# Variants of a minibinder against a TauD/TfdA-like protein

The surface covered by the binder consisted largely of β-strands, with adjoining loops, on a TauD/TfdA-like domain-containing protein from *Phytophthora fragariae*. The binder was an 86-residue, mostly helical miniprotein. All structures and outcomes came from a computer model's assessment of the interface, and none was measured in an experiment.

Target sequence: MSFHYDGMFKKKTPESTELGDAPVFMFFHCVEAAPPEDDPKHGNTIITDTRRLLSSLPESTVERLKKISLEYRTSLFKQQEFVHTSPVVVTHPMTGELALRYHEPWGPEKTKMHPTYVTSVGYDPESSDKDEDADFVTETLQQRLYSEEFAHWHQWVKGEFVVMDNVSQLHARTKLGMGGRHMRRIHLN

Starting binder sequence: MRRRRTRRERAELRVLVLQFPESLLELSEDNGDATVSRRELQEMAERDPNAAAAVAAIRRFLYDGDDDVDEELIVDFLVAILLAYR

Modelled complex:
Amino acid sequence: MSFHYDGMFKKKTPESTELGDAPVFMFFHCVEAAPPEDDPKHGNTIITDTRRLLSSLPESTVERLKKISLEYRTSLFKQQEFVHTSPVVVTHPMTGELALRYHEPWGPEKTKMHPTYVTSVGYDPESSDKDEDADFVTETLQQRLYSEEFAHWHQWVKGEFVVMDNVSQLHARTKLGMGGRHMRRIHLN
Amino acid sequence: MRRRRTRRERAELRVLVLQFPESLLELSEDNGDATVSRRELQEMAERDPNAAAAVAAIRRFLYDGDDDVDEELIVDFLVAILLAYR
């Protein structure tokens, strides 16, 4: 599953903030861990600190990212489309630091249930022209999000909790092997 | 203002790994996800000083870089949520 934050497509509630309806704190709880496999990177959760990522970029790159908003679209069983628009760079409401709000594009070749399509605001998706702003975001972030310089690659052990900040941190999961796993989430606002 | 942000931009990745109590592992297998609203969290903190302290400890760890974390306090809080909210 690609990098994202939880709650991007969640409908507005009375508790909604300027960051939309997504929760602020997240906890993962490992109820059952996947069995060990040949590849130790299978079954991991990757958590990446976007504040550190942003601070590592050239100032001109950050200034360009601040001017980009992306439109995210996903469908459920090809019957209903969910749409969310957000700036790529936001200000953390608790700390005042810059953070990234982002969902990696995840095509139908990788998921049949919930593909996520990403374009820049105002881009015509039927156009043959490149989406230069969306491409810039992808090229800037793609390998950095997975880099151990910014990311924690977590191998689960039964009974663990992991605490994270859903505003400044993005998460992904790696491919599962033959065994399943059971994870629970706690969302706090 | 930019000098303050530059210092904070270099904050370490903050991920805290905790263990669910062994005595409660079988009970935890029956619970689903939980979502606690801001109002519910405030009410918990007002009624229970340990819940207030747990939330404060999580905030200090995530936002202030405080590594002196009372892990048992946070785990007890998370376990209580999982048992209460299914």

Each variant was built from, and compared with, the best design up to that point, called the parent.

## F20V

Binder F20, in the loop after the first strand, lay against target H29, G159 and F161 and shared a backbone hydrogen bond with G159. With valine in its place, predicted binding was much stronger, and the change was carried forward.

V20 kept the G159 and F161 interactions but no longer reached H29. Elsewhere, binder R2 gained a salt bridge to target E148, binder R5 gained hydrogen bonds to the target backbone at E148 and A151, and binder Y63 lost contact with target D165. The smaller side chain may have let the binder settle differently, although the local contacts alone did not explain the size of the gain.

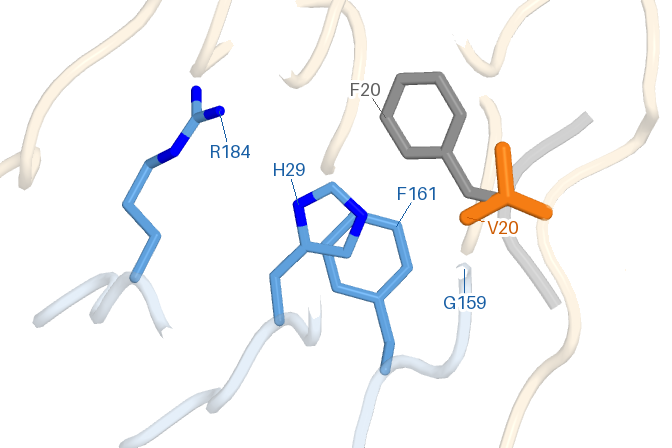
F20V beside target H29, G159, F161 and R184, with the old side chain gray, the new one orange and target residues blue. Only one of the repeated predictions is pictured each time, with dashes for its possible hydrogen bonds; only those that persist from model to model count as bonds in the text.

## L25Y

In the binder's second helix, L25 rested against target G159. Tyrosine here was computed to be favorable, and this variant became the parent. Y25 contacted target K158 as well as G159, suggesting that the larger ring covered more of this turn in the target chain.

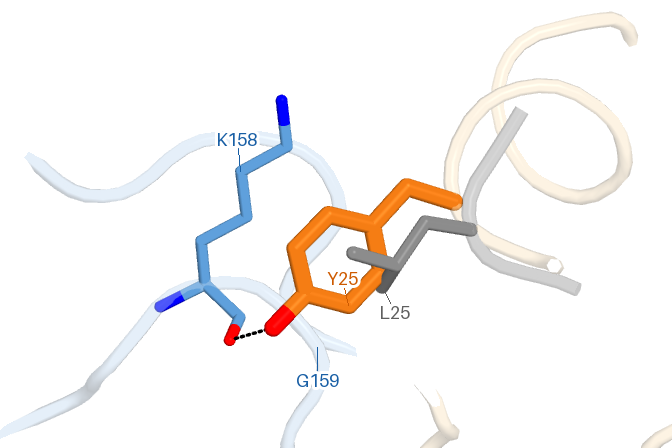
L25Y with target K158 and G159.

## V15W

Binder V15, just before the first strand, sat against target I47 and H152. The change to tryptophan was predicted to be highly damaging, and valine was retained. The model could not place this variant on the target with confidence. The bulky indole probably did not fit the space occupied by valine.

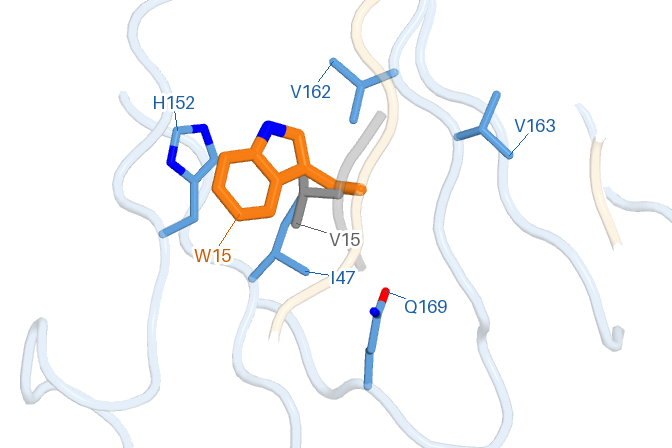
V15W with target I47, H152, V162, V163 and Q169.

## V17D

On the binder's first strand, V17 contacted target H154, E160 and V162. Aspartate greatly reduced predicted binding and was not kept. D17 still touched H154, but it lost V162 and brought a negative charge close to E160, while binder I58 lost contact with target F25. Charge repulsion and poorer nonpolar packing were both plausible causes.

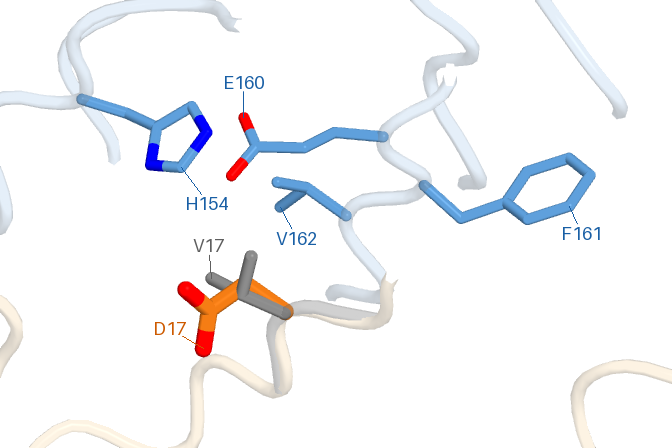
V17D near target H154, E160, F161 and V162.

## V17E

The same binder valine, lying against target H154, E160 and V162, was changed to glutamate. Predicted binding was much weaker, so V17 stayed. The longer side chain preserved these contacts but also put a carboxylate near E160. The two acidic variants together pointed to charge at a site suited to a nonpolar group, more than to lost contact, as the likely problem.

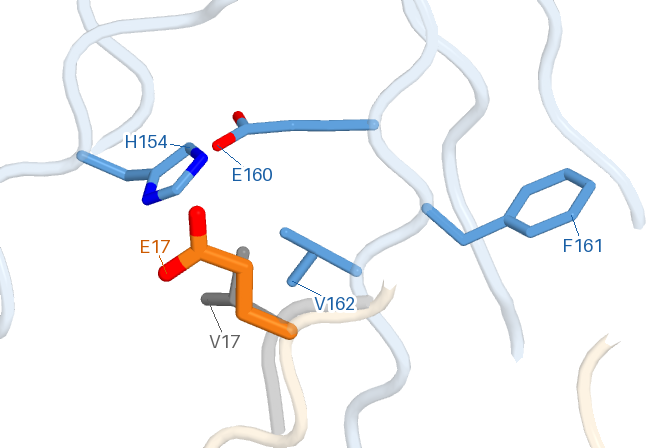
V17E near target H154, E160, F161 and V162.

## L16I/Y25E/I81E

In the parent, first-strand L16 touched target V163 and paired with its backbone, Y25 covered target K158 and G159, and fifth-helix I81 met target F27. The combined changes were computed to be strongly unfavorable, and none was adopted.

No reliable bound arrangement emerged. A β-branched residue might have disturbed the strand pairing, the loss of tyrosine might have uncovered the turn, or a charge beside F27 might have been costly to bury. These effects could not be separated.

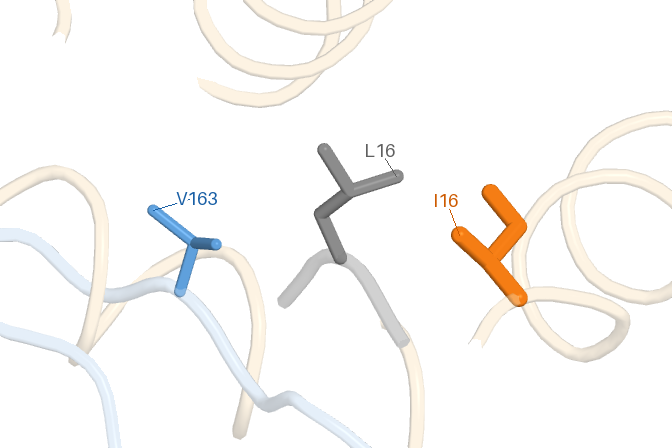
L16I beside target V163, with the variant laid onto the parent's pose.

## S28I/N31A/L41T

Binder S28, in the second helix, only grazed target R184, while loop residue N31 lay against it. Binder L41, in the third helix, made marginal contact with target N189. Together the changes were predicted to be beneficial, and all three entered the parent.

I28 reached target H29, and the backbones of I28 and A31 hydrogen-bonded to R184, against which A31 also rested. T41 contacted target L188 and hydrogen-bonded to the N189 backbone. Binder L62 additionally met target V163, whereas binder D33 lost its salt bridge to target R185. The added packing and hydrogen bonds presumably outweighed that loss, but no single change could be credited.

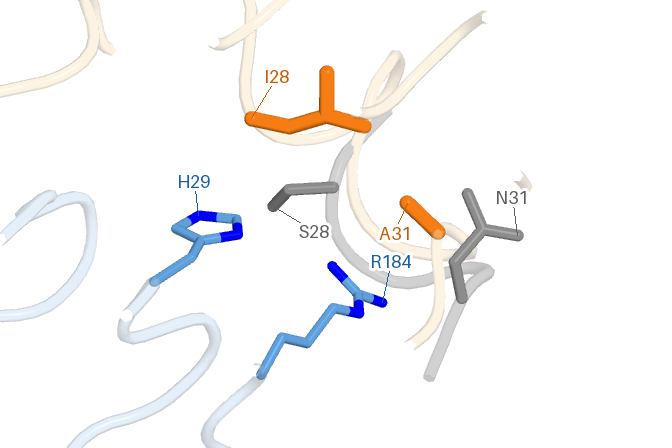
S28I and N31A with target H29 and R184.

## R4K

Near the binder's N-terminus, R4 brushed target Q155 and E160. Lysine left predicted binding essentially unchanged, and the parent was kept. K4 had no persistent target contact. Elsewhere, binder L18 gained contact with target F161, and binder R2 approached the like-charged target K41. The arginine at position 4 had probably contributed little.

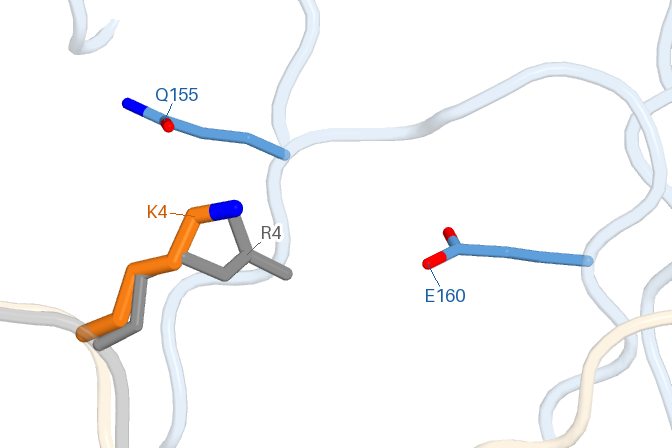
R4K with target Q155 and E160.

## V79L

V79, in the binder's fifth helix, leaned on target F161. Leucine was predicted to be neutral and was not carried forward. L79 touched the same ring, so either aliphatic side chain appeared sufficient for this contact.

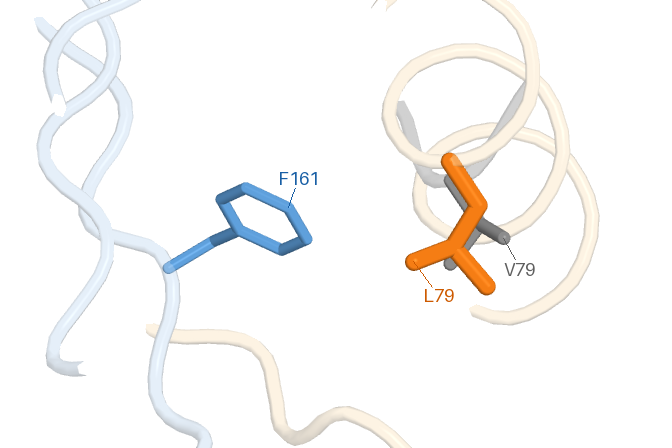
V79L beside target F161.

## T35M

On the binder's second strand, T35 lay against target H187. Methionine was predicted to be tolerated, with no clear advantage, and threonine remained. M35 maintained the H187 contact, and binder L13 gained one with target A151. This strand may have depended more on the backbone pairing of neighboring A34 and V36 than on the side chain between them.

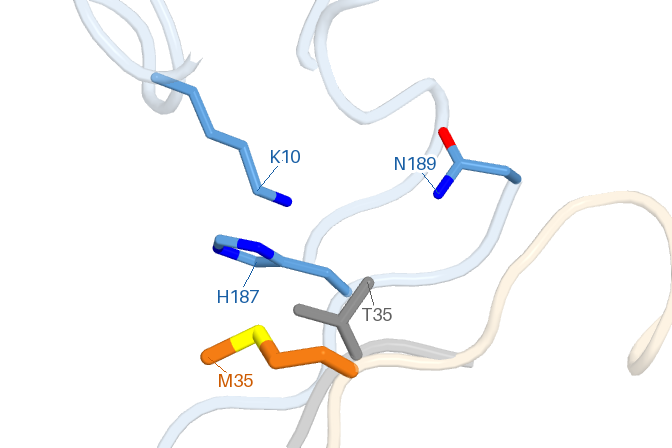
T35M with target K10, H187 and N189.

## R39A

R39, in the binder's third helix, had no lasting contact with the target. Predicted binding was about the same with alanine, and the parent stood. A39 likewise found no steady partner, consistent with a position outside the working interface.

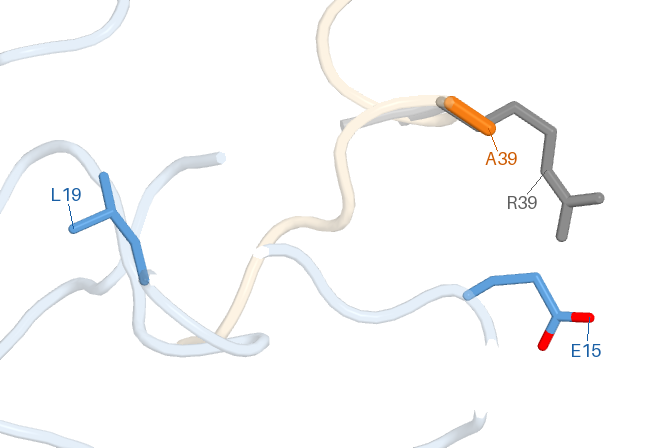
R39A shown with target E15 and L19.

## R59Y

In the binder's fourth helix, R59 lay along target F25. The change to tyrosine was predicted to be neutral, so arginine was retained. Y59 contacted target M94 instead of F25, and may simply have exchanged one contact for another of similar value.

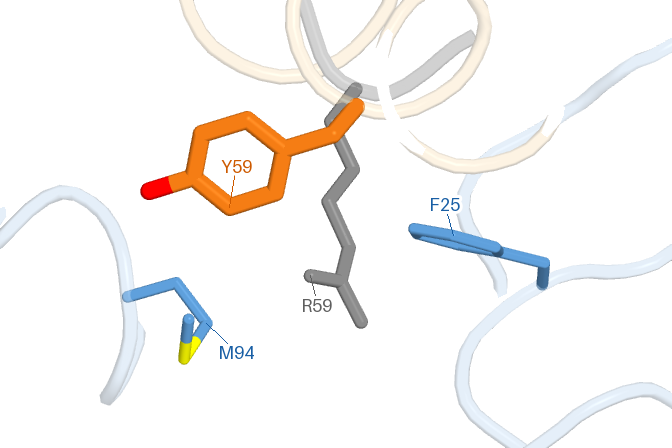
R59Y with target F25 and M94.

## L62E

Binder L62, also in the fourth helix, nestled among target F25, V163, M164 and D165. Glutamate was predicted to be severely deleterious and was discarded. The model gave no dependable placement of the binder. A carboxylate would probably have been hard to bury in this largely hydrophobic site, and D165 could have repelled it.

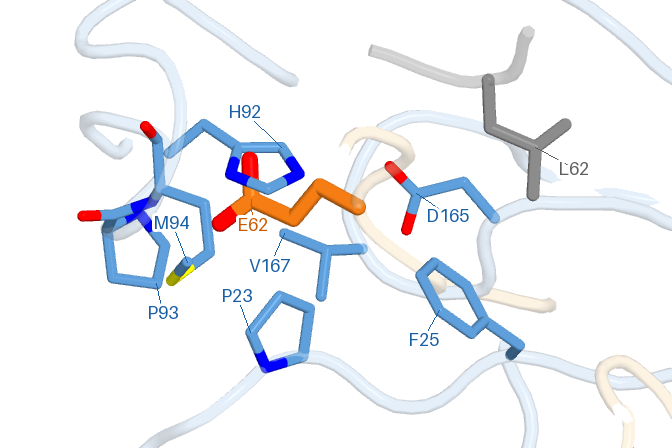
L62E, laid onto the parent's pose, among target residues including F25, H92, M94 and D165.

## V15G

Binder V15, which contacted target I47 and H152, was changed to glycine. This was computed to be very unfavorable, and the parent kept valine.

G15 made only a glancing contact with target V163. Binder R5 lost its hydrogen bonds to target E148 and A151, and binder R10 left target H152, although binder L13 and L18 gained contacts with target I47 and F161, respectively. Removing the side chain likely left a gap and loosened the N-terminal segment. Alongside V15W, this suggested a site suited to a side chain of intermediate size.

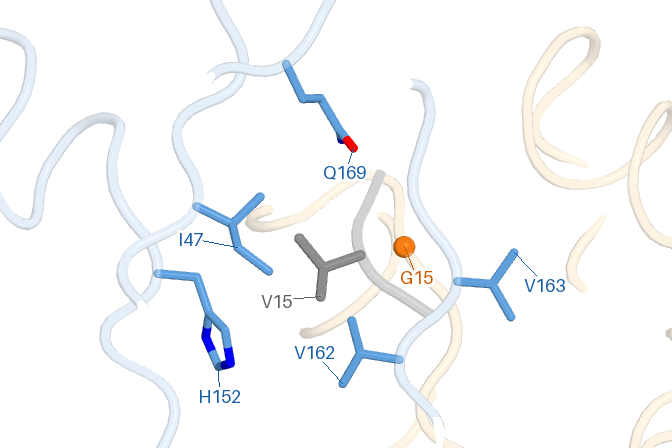
V15G with target I47, H152, V162, V163 and Q169.

## E12G

E12, in the binder's first helix, hydrogen-bonded through its backbone to target R51. With glycine, predicted binding was effectively unchanged, and the change was not adopted. G12 lacked that bond and only skimmed target D49 and R52, while binder R2 came near the positively charged target K41. The bond to R51 therefore seemed dispensable.

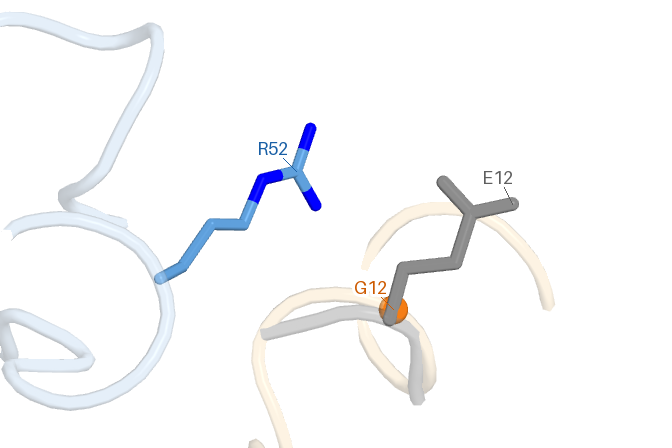
E12G beside target R52.

## F20V/L25Y/S28I/N31A/L41T

The best design overall combined F20V, L25Y and S28I/N31A/L41T. Its predicted binding was much stronger than that of the starting design, and its interface was modelled with confidence.

Final binder sequence: MRRRRTRRERAELRVLVLQVPESLYELIEDAGDATVSRRETQEMAERDPNAAAAVAAIRRFLYDGDDDVDEELIVDFLVAILLAYR

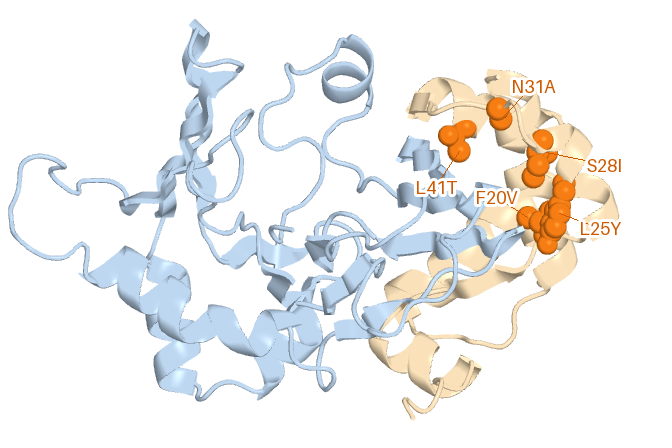
The whole final complex, with the target pale blue, the binder pale orange and side chains that differ from the start as orange spheres.

The predictions favored a binder that paired its backbone with two stretches of the target: binder L16, L18 and V20 with target V163, F161 and G159, and binder A34 and V36 with target R185, H187 and N189. Around the first stretch, they favored compact nonpolar side chains, with valine the best of those tried at binder positions 15, 17 and 20. The binder's helices supplied a hydrophobic face, with L62 in the site around target F25, and L78, I81 and L82 against target F27. Tyrosine was preferred at binder position 25, over the target's K158–G159 turn, and binder I28, A31 and T41 were favored as a set.

Binder positions 4, 12, 35, 39, 59 and 79 accepted the replacements tried without a predicted gain. The changes to avoid, according to the predictions, were an acidic residue at binder position 17 or 62, each near a target carboxylate, a very bulky or absent side chain at position 15, and the L16I/Y25E/I81E combination.